Mutations in a minibinder against NEURL4

The binder covers a patch of human Neuralized-like protein 4 (NEURL4) made of a short helical segment, a positively charged loop, and neighboring strands that present aromatic, aliphatic and basic side chains. It is a helical minibinder of 96 residues that meets this surface mainly through helices 1, 3 and 5. Every structure and outcome described here is computed, and none is measured.

Target sequence: TLEFLENHGKNILLSNGNRTATRVASYNQGIVVINQPLVPQLLVQVRIDFLNRQWTSSLVLGVITCAPERLNFPASACALKRAAWLLRGRGVFHNGLKICEKFGPNLDTCPEGTILGLRLDSSGGLHLHVNGVDQGVAVPDVPQPCHALVDLYGQCEQVTIVNP

Starting binder: DELERKIEEIIYRAFELVEKGELEEALELIVEAIRLAVENKDKDLLVLAIYIIANIAQELGDPELLEKVLELAEEAYELTKDPEIKWLIEYLEKDL

The two are predicted to dock like this:
């Protein structure tokens, strides 16, 4: 069963059998990680449940390739030291380097109810799904094993893991 | 340790400045962070700082700076042997 890991940002409260993550303070410290690595047959999906529209930036979505159980998470996903591929706003980032200026929708504008999905294809390509629609390959060859990550940043205050 | 924590804080500050488009200020900070990471022999922070200065060079569009960043990355690879730096070098050379 897909769940968020116990190791998470310090402003996160897990509920609903660890399938719902809520940021209960501030605008950051909201990193959560899915408990199972991505494999080609697995689509990990989260629904945006609650947004605080007072912020301009919203959630970050992506993968990390280091073991997540022992990481000390930074205040935001964009400050992860390495081994991360992240979708933020309209861009794709690897370890802080913008490798694609525009991919898929702008995450900062996704409304409540949006279902965001990540999966690997058979070649190791990372796909983004938005409301069930494959947006294509964001990152062509992600090292495995990797884990899906969500940073409940800024606007994003709650997400829930949903079944495909 | 205390120095490692301070280096991390400089790096995170530089990253935030890049996001705001304050590229010259970010460059000043990240150059200092690289120097400190080398002195402190902090391989992980050096790798992160090299990635950030590469991003700054790309955003500035300055070919002389990008060449200097490649030189720094090659030196950092020799110090760390970290495959993430090798990936970065190949990435930058392909796009130039």

Each variant is made from the working design, the best so far, and compared with it. Mutations always refer to the binder.

1. E19D/L79R/K81D leaves the prediction essentially unchanged. On helix 1, the shorter D19 loses the salt bridge that E19 makes with target R88. Binder positions 79, in helix 4, and 81, in a loop, have no lasting contact before or after. Binder W87 gains packing against target I99, while binder E84 loses its hydrogen bond to target N95. The starting binder remains the working design.

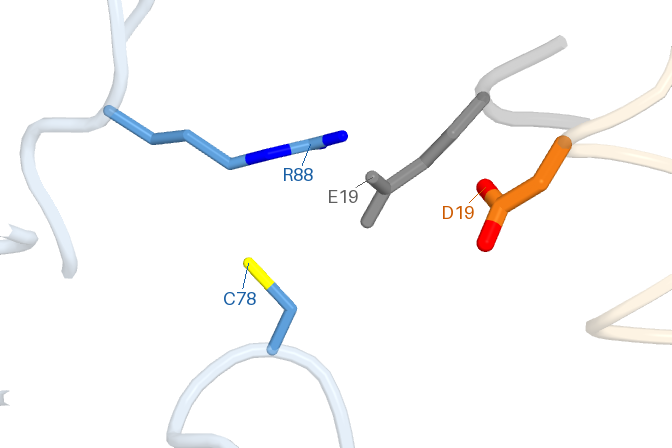
E19D with target C78 and R88, showing the old side chain in gray, the new one in orange and target residues in blue. Only one of the repeated predictions is pictured each time, with dashes for its possible hydrogen bonds; the text follows the consensus of the predictions, so the two can differ.

2. N55W is predicted to destabilize the complex and is dropped. N55, on helix 3, hydrogen-bonds to the backbone of target G96 and rests against target L97. With tryptophan there, the binder cannot be placed reliably, which suggests that a site so near the target backbone suits a small polar group better than a bulky ring.

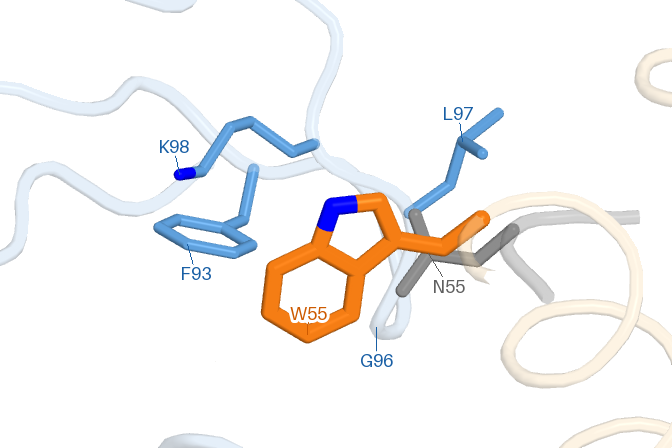
N55W with target F93, G96, L97 and K98.

3. E19D/K43P/T80E gives a large predicted gain and becomes the working design. This time D19 keeps the salt bridge to target R88. Position 43, in helix 3, and loop position 80 stay off the target, but contacts appear elsewhere: binder E4 pairs with target K81, binder F15 packs against target R88, and binder N55 hydrogen-bonds to the backbone of target K98. The helices may sit a little differently, though no single mutation can be credited.

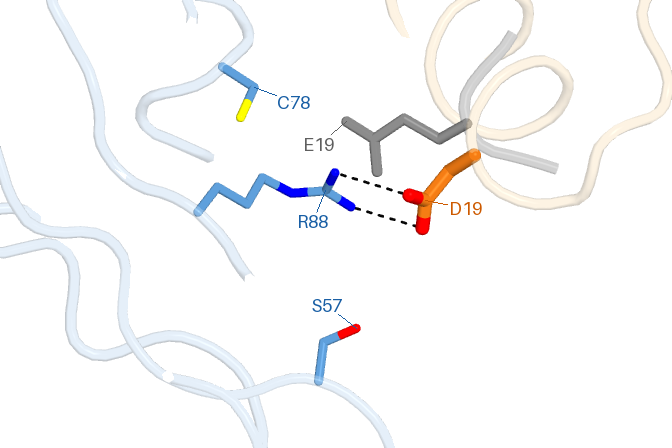
E19D with target S57, C78 and R88.

4. E8Q/L48W/E80T comes out behind in the prediction and is not kept. On helix 1, neutral Q8 gives up a salt bridge and only grazes target K81. On helix 3, W48 covers target A79 as well as the K81 that leucine already reaches. Position 80 remains out of contact. Binder Y12, F15 and D44 add contacts with target S76, G96 and R82, respectively, but binder E4 and L45 leave target K81, and F15 leaves target R88. These exchanges do not single out a cause.

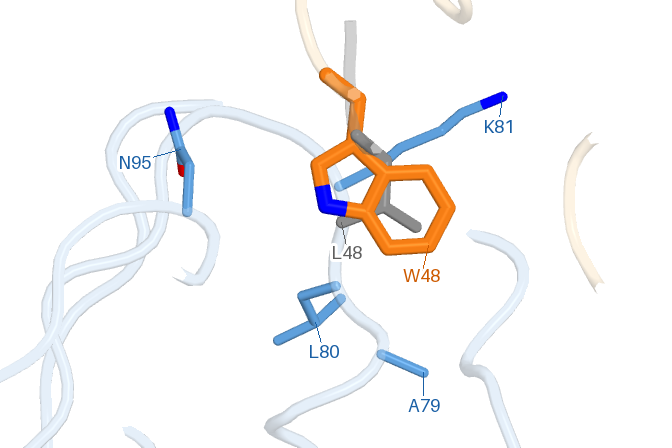
L48W with target A79, L80, K81 and N95.

5. For P43K/L48Y/E80T, the predicted effect is neutral, so the working design stands. Y48 lies against target K81 as leucine does, and its ring finds no further partner. Positions 43 and 80 return to their starting residues without engaging the target. Binder E4 loses its salt bridge to target K81, and binder F15 its packing against target R88, at no evident net cost.

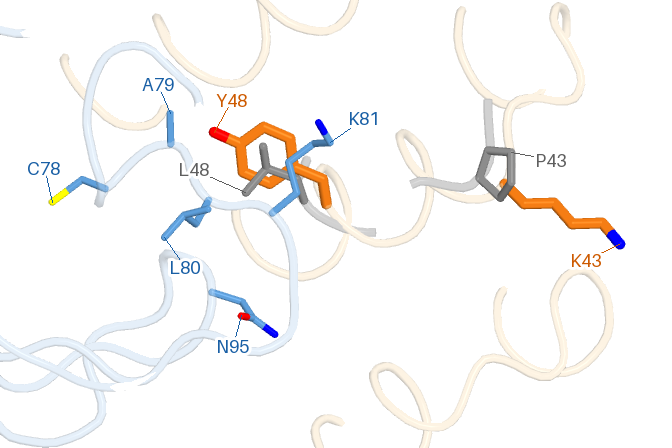
L48Y and P43K with target C78, A79, L80, K81 and N95.

6. W87S is expected to reduce affinity sharply and is discarded. W87, on helix 5, lies across target W85, H94 and L97, and the serine variant has no dependable binding arrangement. The broad indole ring probably anchors this helix by covering a surface that serine is too small and polar to fill.

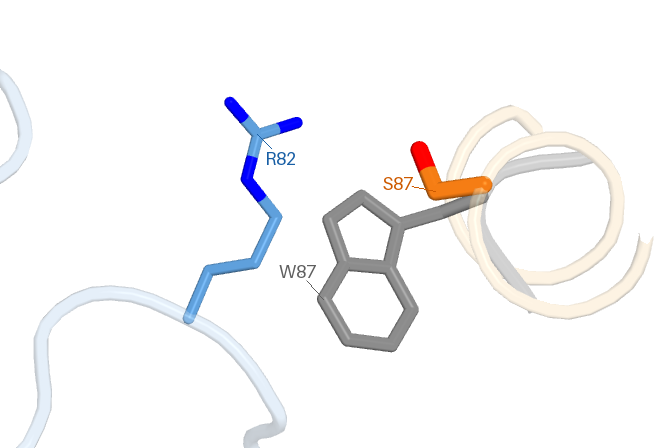
W87S, with the old binder laid onto the new pose and target R82 drawn.

7. E8Q/L48W comes out far ahead in the prediction and is carried forward. Q8 loses the salt bridge to target K81, while W48 extends the packing from target K81 to A79 and hydrogen-bonds to the backbone of target N95, which a leucine side chain cannot do. Binder F15 and N55 gain contacts with target G96, as binder E4 and L45 leave target K81. Variant 4 differs only in having threonine at binder position 80, so E80 matters in this setting, although no direct contact explains why.

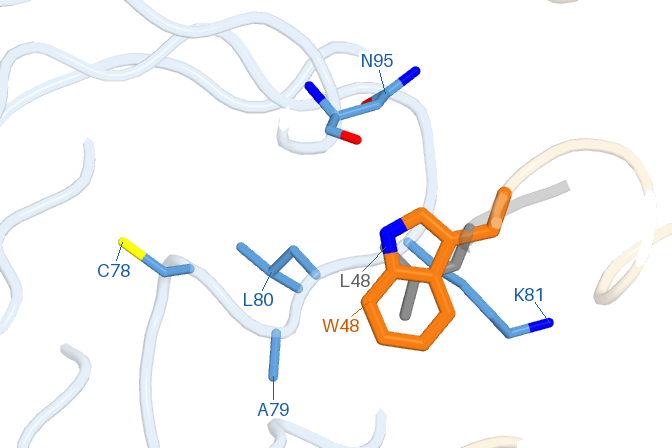
L48W with target C78, A79, L80, K81 and N95.

8. P43E/K94Q brings neither a predicted gain nor a loss and is set aside. Binder positions 43 and 94, the latter on helix 5, make no persistent contact in either form, which may be why their charge changes are tolerated. Binder Y51 loses a hydrogen bond to target H94.

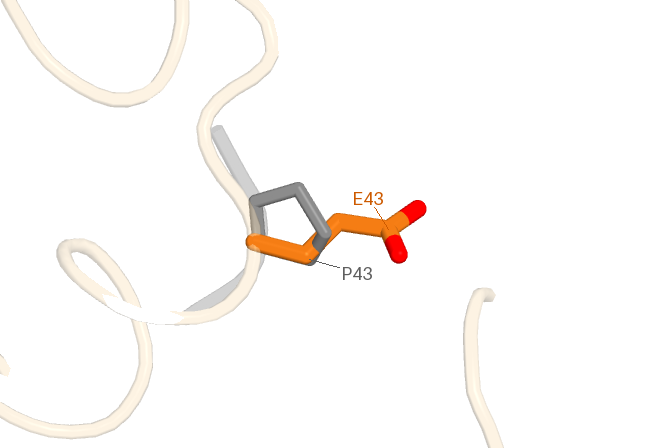
P43E, with no target residue near enough to draw.

9. L3K/Q8E/K94Q comes out level in the prediction and is not adopted. Restoring E8 recovers the salt bridge to target K81, while binder W48 loses its hydrogen bond to the target N95 backbone. Binder positions 3, on helix 1, and 94 remain clear of the interface.

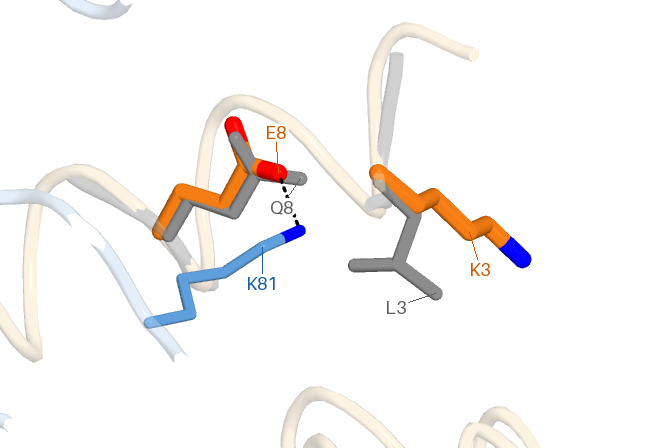
Q8E and L3K with target K81.

10. With Q8E/K81D, expected affinity is about the same, and the working design stays. Binder loop position 81 has no contact either way. E8 again pairs with target K81, against which binder L45 now packs, and binder W48 again loses its bond to target N95. The two polar contacts may offset each other. Both reversions at position 8 suggest that the gain in variant 7 owes more to W48 than to Q8.

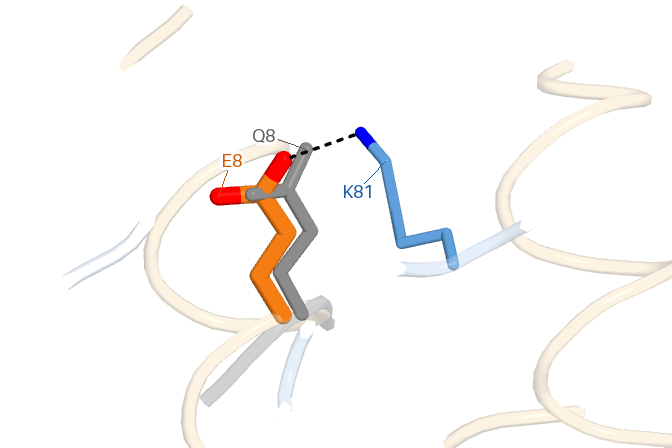
Q8E with target K81.

11. P43E/E80T has no appreciable predicted effect and is not retained. Neither position holds the target before or after, and the other contacts are unchanged. The advantage of E80 seen between variants 4 and 7 therefore seems to depend on the surrounding sequence.

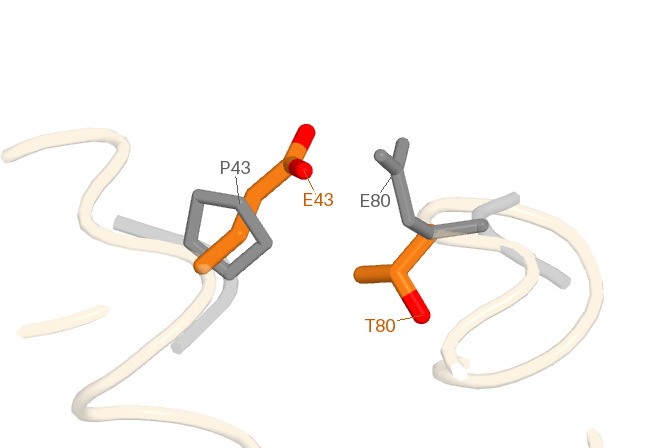
P43E and E80T, with no target residue near enough to draw.

12. For V18S/P43E/D44E, the predicted effect is slightly positive, and all three mutations enter the working design. On helix 3, D44 forms a salt bridge with target R82, whereas E44 pairs with and packs against target K81. Position 18, on helix 1, and position 43 stay out of contact. Binder F15 loses packing against target R88 and F93, and binder N55 its hydrogen bond to the target G96 backbone. The longer reach of E44 may help, but it is not tested alone.

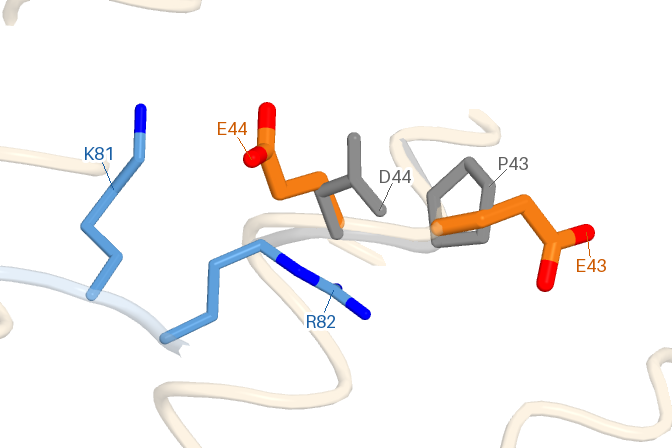
D44E and P43E with target K81 and R82.

13. F15Y is predicted to leave the complex about as stable, so phenylalanine stays. On helix 1, tyrosine preserves the packing against target C78 and G96 and adds a hydrogen bond to target R88, while binder W87 gains contact with target I99. The new bond may do little more than replace bonds to water.

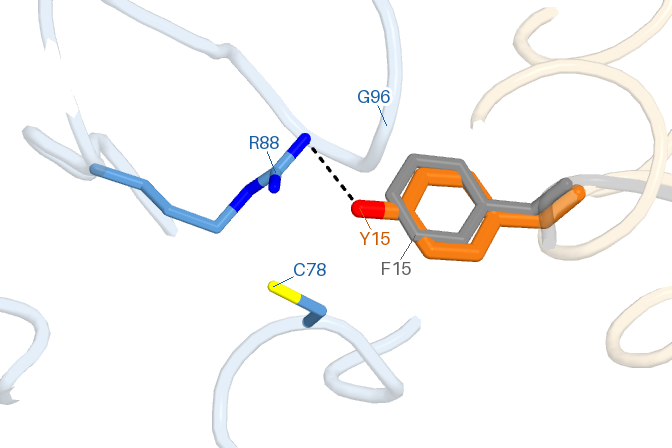
F15Y with target C78, R88 and G96.

14. A54L produces a predicted loss and is rejected. On helix 3, alanine only brushes target L97 and leucine packs against it, while binder F15 regains target F93. However, binder Q58 loses its hydrogen bond to the backbone of target K98, and binder E59 its salt bridge to the same lysine. The added bulk probably displaces this part of the helix.

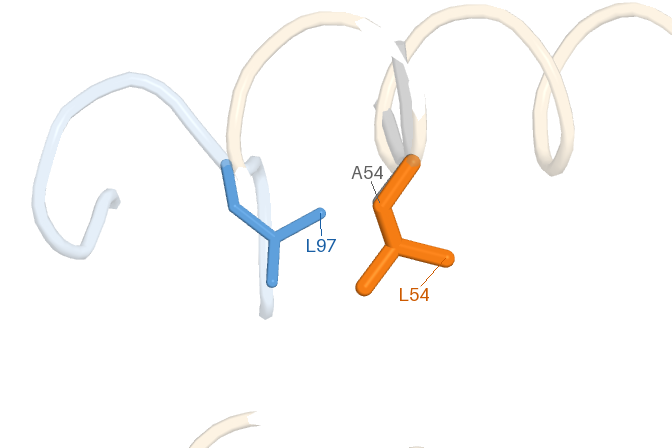
A54L with target L97.

The best design overall is variant 12, which carries E8Q/V18S/E19D/K43E/D44E/L48W/T80E relative to the start. It comes out far ahead of the starting binder in the prediction, and its interface is modelled with confidence.

Final binder: DELERKIQEIIYRAFELSDKGELEEALELIVEAIRLAVENKDEELLVWAIYIIANIAQELGDPELLEKVLELAEEAYELEKDPEIKWLIEYLEKDL

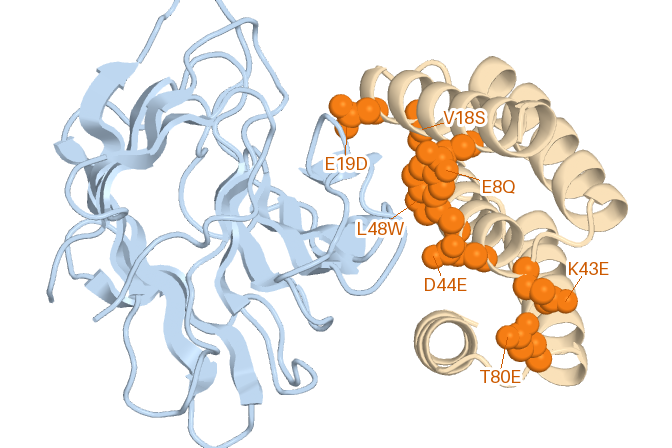
The whole final complex, with the target in pale blue, the binder in pale orange and side chains that differ from the start as orange spheres.

Against this surface, the predictions favor an aromatic center. Binder W87 covers target W85, H94 and L97, supported by binder Y51 and Y91, and binder W48 covers target A79 and K81. Binder Y12 and either phenylalanine or tyrosine at position 15 rest against target C78.

Around that center, the favored design meets basic residues with acidic ones: binder D19, E44, E59 and D82 pair with target R88, K81, K98 and R82, respectively. A further salt bridge from position 8 appears optional. The amides of binder N55 and Q58 hold the backbone of target K98, and binder E84 hydrogen-bonds to target A83, H94 and N95. The predictions argue against a small polar residue at position 87, and against added bulk at positions 54 and 55, where helix 3 appears to need a close approach to keep its polar contacts.